# Redesigning a nanobody against an NTF2 family protein

A histidine sat on a strand in the middle of this binding site, its ring offering both a flat face and a hydrogen-bonding edge. It belonged to a nuclear transport factor 2 family protein from Verrucomicrobiota, and the binder was a 122-residue nanobody. Nothing was measured in a lab: every structure and outcome here was a computational prediction.

Target sequence: MDTNNTISLPAVVASFLGAANRFDAVAAAACFTSDATFRDNGREFIGTAAIERLMTESNEVRPHITVTSAKVDGTTAGIVGTVVGNFPESPVELDFEFQLQDGKISQLTVS

Starting nanobody: QVQLQESGGGLVQAGGSLRLSCAASGSISSLYNSGWYRQAPGKEREFVATIFDDGDTHYADSVKGRFTISRDNAKNTVYLQMNSLKPEDTAVYYCAVEGYDEDGNDDLTYYWGQGTQVTVSS

Residues were numbered sequentially along each chain, not by an antibody scheme. The histidine was the target's His64, initially surrounded by the binder's Asn33, Phe52 and Glu98. The nanobody's framework lay across the neighboring strands, while CDR3 reached a helix and the target's N-terminal segment. A script made each candidate by changing the incumbent, the best design so far.

1. With F52L/D106G in place, the binder was predicted to outperform the starting design. In CDR2, Phe52 had rested against the target's His64 and Val84, and the smaller leucine kept only His64. In CDR3, Asp106 had grazed target Arg22, while glycine made no steady contact. The contacts did not explain the gain, but both changes were carried forward.

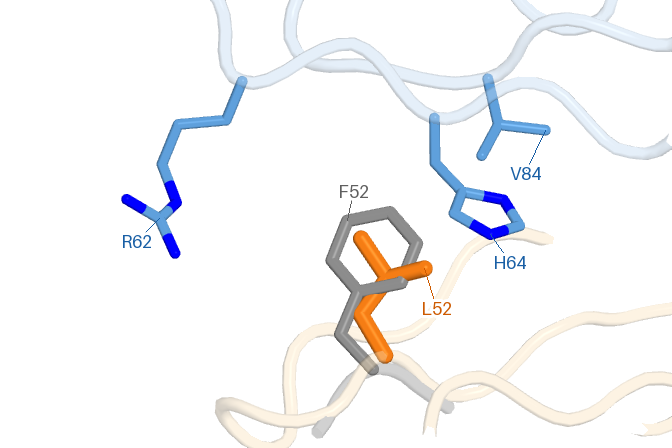
F52L near target Arg62, His64 and Val84, with the old side chain in gray, the new one in orange and the target's residues in blue. Each close-up shows one of several predicted models, with close polar atoms joined by dashes; the text counts only contacts that most of the models share.

2. For Y32L/H58K, the computed verdict was a badly impaired binder. Tyr32 in CDR1 had made no steady contact, but His58 in CDR2 had covered target Val84 and Gly85. A flexible, charged lysine may have suited that patch poorly, although the complex could not be modelled reliably enough to tell.

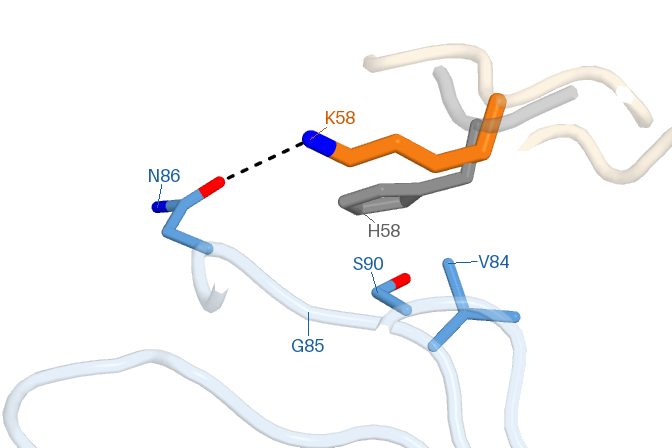
H58K near target Val84, Gly85 and Asn86.

3. Y32W/E98P yielded a binder expected to grip less firmly than the incumbent. Glu98 in CDR3 had hydrogen-bonded to target Asn21 and His64, which proline's side chain could not do. With the binder's placement uncertain, the bulky tryptophan at 32 also remained a suspect.

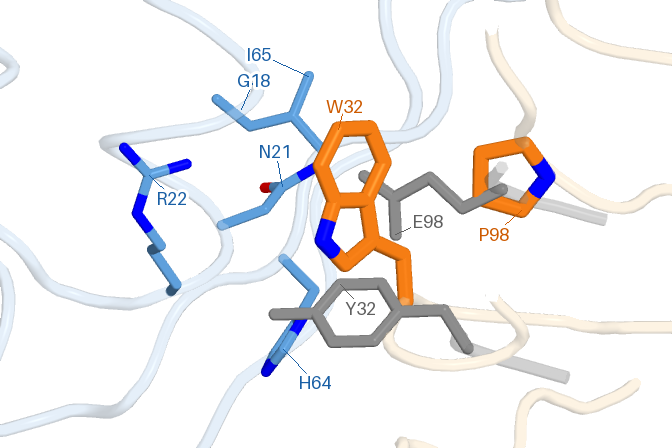
E98P and Y32W near target Asn21, Arg22 and His64.

4. When the binder took on L52T/H58G, the prediction was a loss of binding. Threonine shortened the side chain facing target His64, and glycine removed the ring over Val84 and Gly85. CDR2 may have lost too much contact surface, but no dependable arrangement emerged to confirm it.

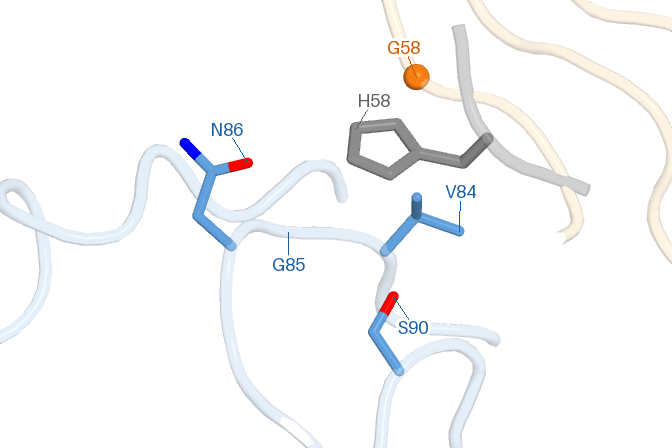
H58G near target Val84, Gly85 and Asn86.

5. The binder bearing L52H/Y110L underperformed the incumbent in the prediction. His52 still met target His64. Tyr110 in CDR3 had nestled against target Leu9, Thr66 and Val67 and hydrogen-bonded to Asn21 and the backbone of Ile65, whereas leucine retained only Val67. Losing the ring and hydroxyl seemed the likelier cost, despite a new contact between binder Tyr32 and target Asn21.

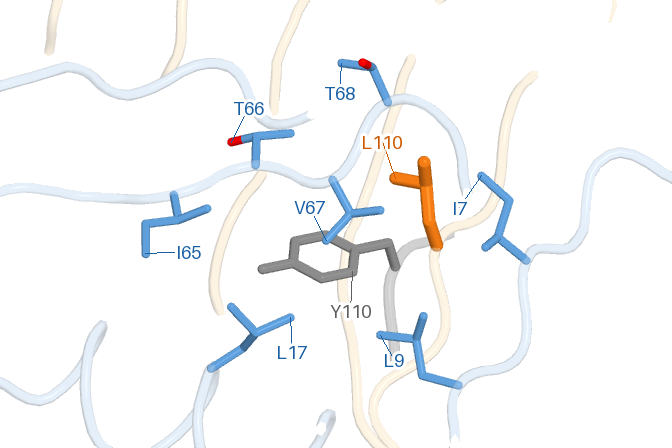
Y110L near target Leu9, Ile65, Thr66 and Val67.

6. Y100N/T109I was called about even for predicted binding. Both positions lay at the fringe of CDR3's footprint. Tyr100 had only brushed target Gly18 and Arg22, and asparagine made no lasting contact; isoleucine skimmed target Thr6 as threonine had. The incumbent stayed.

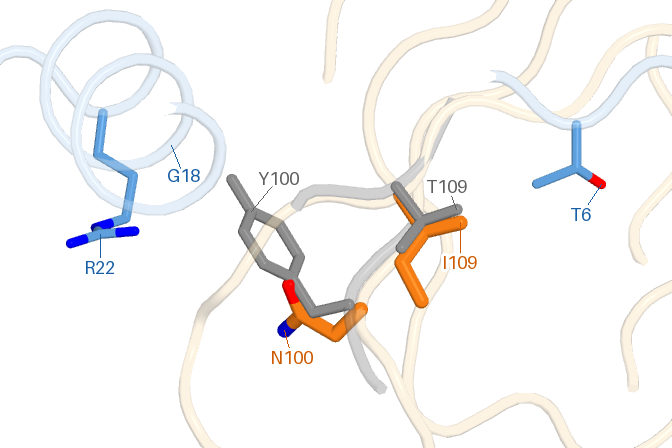
Y100N and T109I near target Thr6, Gly18 and Arg22.

7. With Y100P/Y110R, the binder was computed to fall behind the incumbent and had no well-defined position on the target. Arginine brought charge to the partly nonpolar site that Tyr110 had filled, and proline constrained the CDR3 backbone. Either could have been responsible.

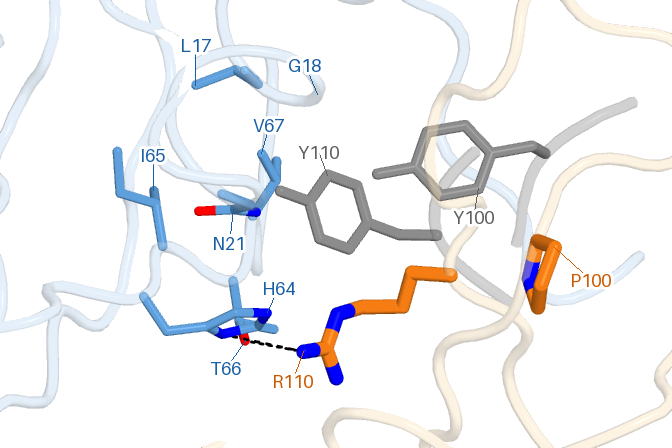
Y110R and Y100P near target Asn21, Ile65, Thr66 and Val67.

8. For H58Y, the predicted verdict was a roughly equivalent binder. Tyrosine covered target Val84 and Gly85 as histidine had, suggesting that either flat ring suited this patch. Binder Tyr111 also settled against target Thr6, to no clear benefit, and His58 was retained.

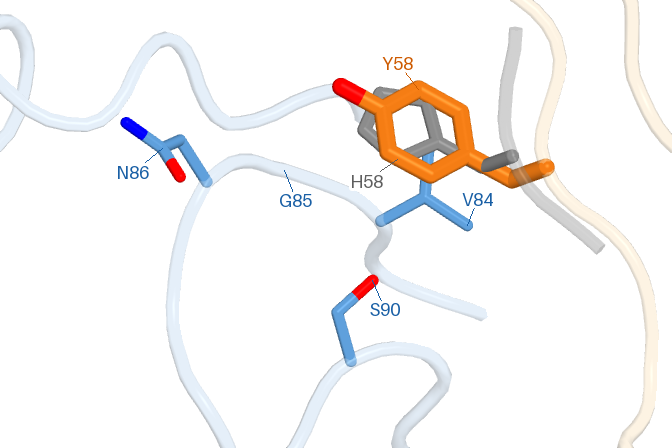
H58Y near target Val84, Gly85 and Asn86.

9. Y32D/L108P yielded a binder predicted to grip far more firmly. Position 32 still made no steady contact. On the target helix, Leu108 of CDR3 had touched Leu17 and Gly18, while proline touched Ala14 and Gly18. Hydrogen bonds from binder Asn33 to target His64 and from binder Glu98 to target Asn21 disappeared, so the contacts hardly accounted for the gain. Proline may have steadied the loop, but neither change was tested alone. Both entered the incumbent.

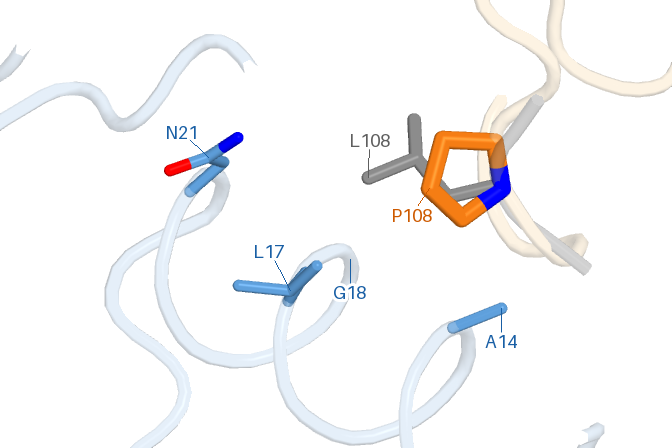
L108P near target Ala14, Leu17 and Gly18.

10. When the binder took on N33T, predicted binding was essentially unchanged. This CDR1 residue leaned on target His64 before and after, so either small polar side chain apparently served. Asn33 stayed.

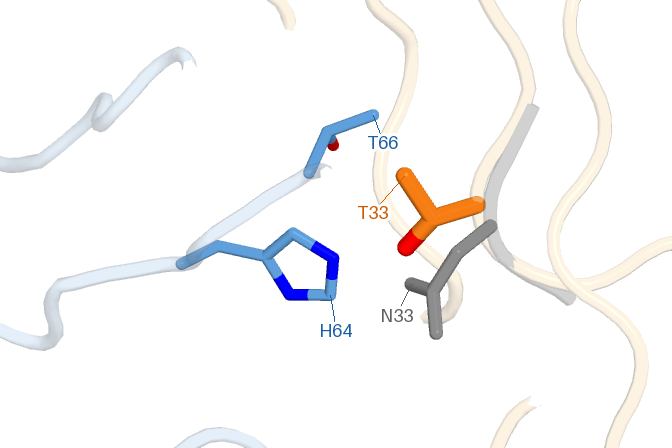
N33T near target His64 and Thr66.

11. The binder bearing Y111R was predicted to do far worse than the incumbent. Tyr111 in CDR3 had lightly touched target Asn5 and Thr6. Arginine hydrogen-bonded to Thr6, and binder Asn33 regained its bond to target His64. Added bonds could not explain a loss; perhaps the aromatic ring had supported the loop itself.

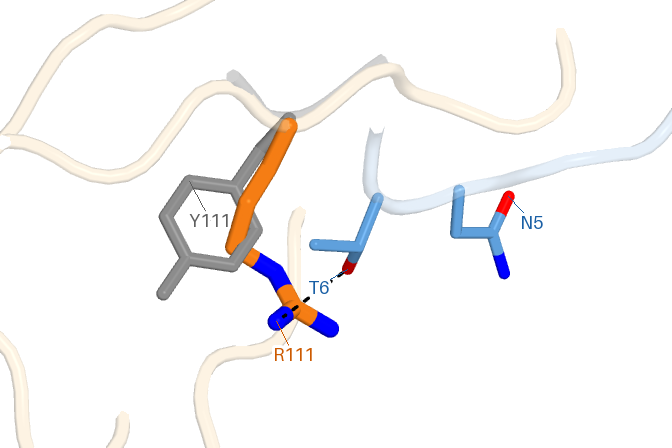
Y111R near target Asn5 and Thr6.

12. Y59L/Y100G was called far worse for predicted binding. Leucine at 59, in CDR2, grazed target Pro91 just as tyrosine had, and glycine at 100 gave up only a faint contact with target Asn21. Such small differences pointed to a cause within the nanobody, possibly a looser CDR3.

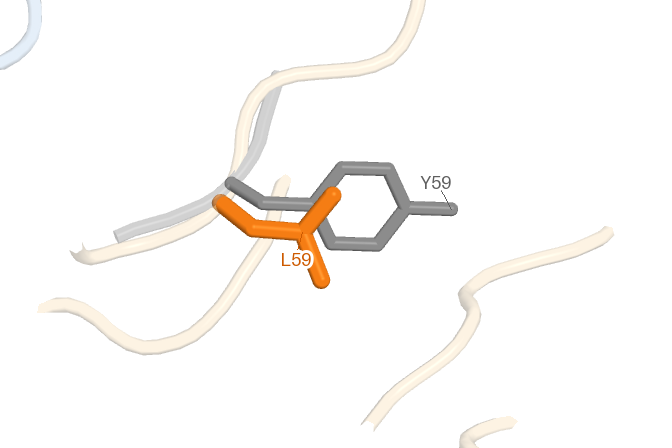
Y59L, with no target residue close enough to be drawn.

13. With Y100T/G106D, the binder was expected to trail the incumbent by a wide margin. Tyr100 and Gly106 had glanced off target Asn21 and Arg22, respectively, and neither replacement made steady contact. Binder Asn33 again bonded to target His64. The contacts left the size of the drop unexplained, though restoring aspartate may have disturbed the loop's shape.

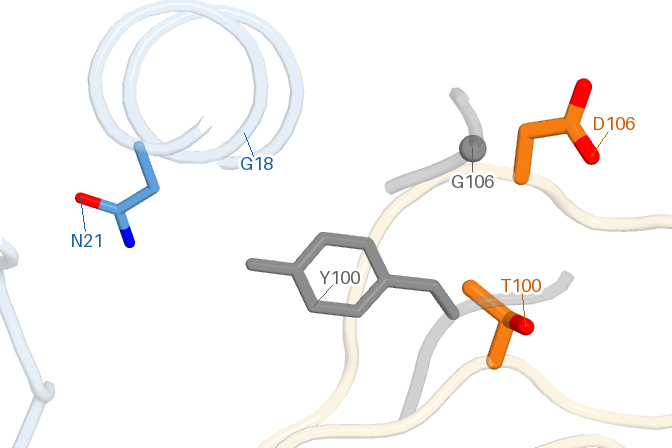
G106D and Y100T near target Gly18 and Asn21.

14. For D56G, the computed verdict was a binder on a par with the incumbent. Neither residue at this CDR2 position engaged the target steadily, so the carboxylate appeared dispensable. The change was not kept.

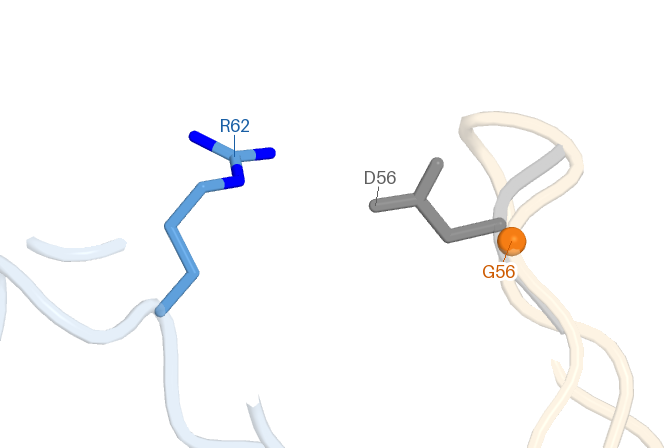
D56G near target Arg62.

15. H58V yielded a binder modelled to grip far less firmly. Valine kept target Val84 but lost Gly85, and a restored hydrogen bond between binder Glu98 and target Asn21 did not compensate. This single change, alongside the tolerated tyrosine, suggested that position 58 needed a ring broad enough to span both residues.

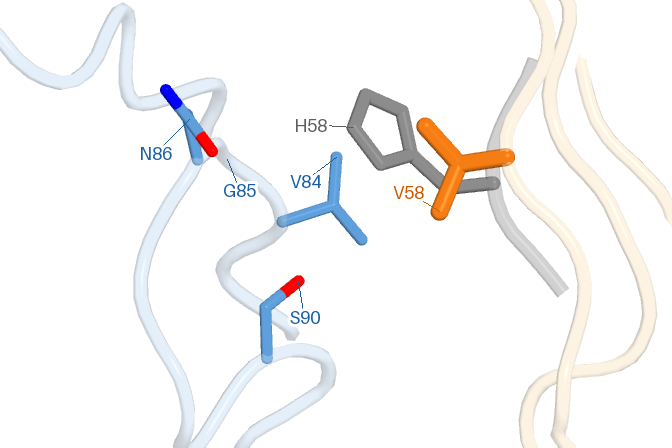
H58V near target Val84, Gly85 and Asn86.

16. When the binder took on P108V, the result was a large improvement in predicted binding. Valine kept proline's contacts with target Ala14 and Gly18, added Leu17 and formed a backbone-to-backbone hydrogen bond with Ala14. Binder Tyr100 also moved onto target Gly18 and Asn21, hydrogen-bonding to the latter. Valine supplied the backbone NH that proline lacked, and its compact shape probably fitted the helix more closely than the original leucine. This became the incumbent.

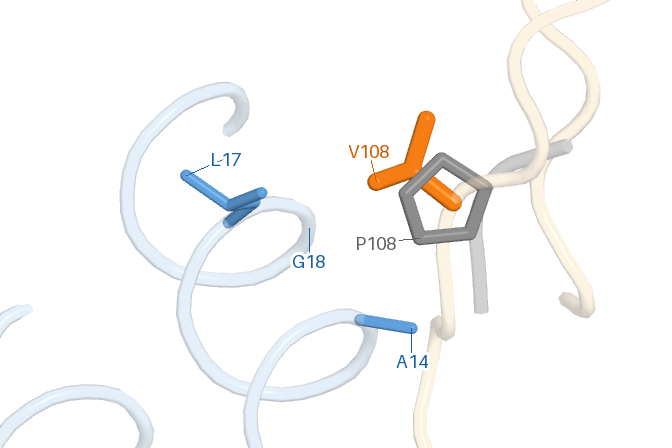
P108V near target Ala14, Leu17 and Gly18.

17. The binder bearing G106A/Y110K fell far short of the incumbent in the prediction. Gly106's backbone had been hydrogen-bonding to target Arg22, whereas alanine merely brushed Ala14. Lys110 kept only target Thr66, losing tyrosine's other contacts, including a backbone bond with Ile7. Binder Tyr100 also let go of the helix, suggesting that these CDR3 contacts depended on one another.

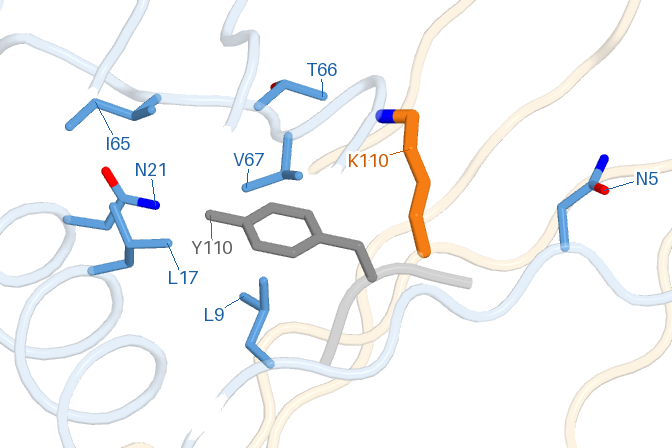
Y110K near target Leu9, Asn21, Ile65, Thr66 and Val67.

18. L52Y/Y110I was called far worse for predicted binding, and the model could not place the binder with confidence. Tyrosine added bulk beside target His64, while isoleucine lacked the reach and hydroxyl with which Tyr110 had met target Asn21 and Ile65. Either change could have contributed.

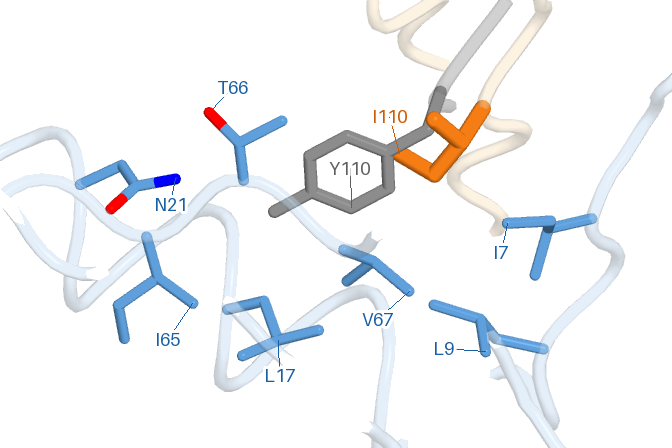
Y110I near target Leu9, Asn21, Ile65 and Val67.

The best design overall was candidate 16, which differed from the start by Y32D/F52L/D106G/L108V. Its interface was modelled with confidence, and its predicted binding was far better than the starting nanobody's.

Final nanobody: QVQLQESGGGLVQAGGSLRLSCAASGSISSLDNSGWYRQAPGKEREFVATILDDGDTHYADSVKGRFTISRDNAKNTVYLQMNSLKPEDTAVYYCAVEGYDEDGNGDVTYYWGQGTQVTVSS

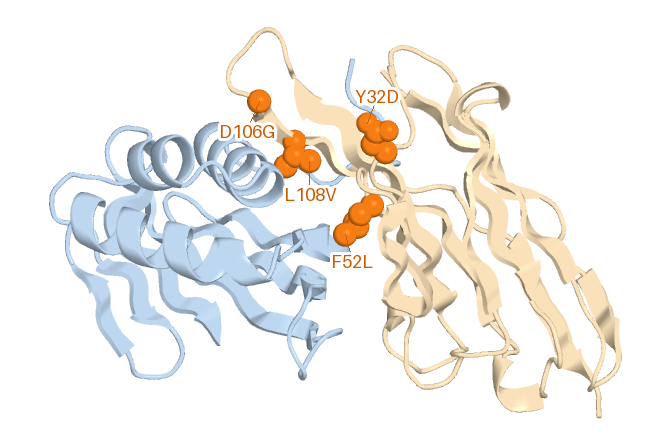
The final complex, with the target in pale blue, the binder in pale orange and the side chains that differ from the start as orange spheres.

For this target, the predictions favored a CDR3 fitted closely to the helix. A compact, nonpolar valine at binder position 108 sat against target Ala14, Leu17 and Gly18, supported by hydrogen bonds from binder Tyr100, Gly106 and Asp107 to target Asn21, Arg22 and Ser15, respectively. Binder Tyr110 bridged helix and strand with its ring and hydroxyl. Every candidate that replaced it fared worse, although each also carried a second change.

On the strands, the favored designs had histidine or tyrosine at binder position 58 over target Val84 and Gly85. Around target His64 they placed the binder's Leu52, Glu98 and a small polar residue at 33. The binder's framework aromatics Tyr37, Phe47 and Trp112, and the salt bridge from its Asp54 to target Arg62, also carried the interface but were never varied.

The predictions argued most directly against valine at binder position 58 and arginine at 111, and more tentatively against aliphatic or positively charged residues at 110 or giving up Gly106. They favored keeping rings that covered the target or might brace a loop, even over a replacement that offered a new hydrogen bond.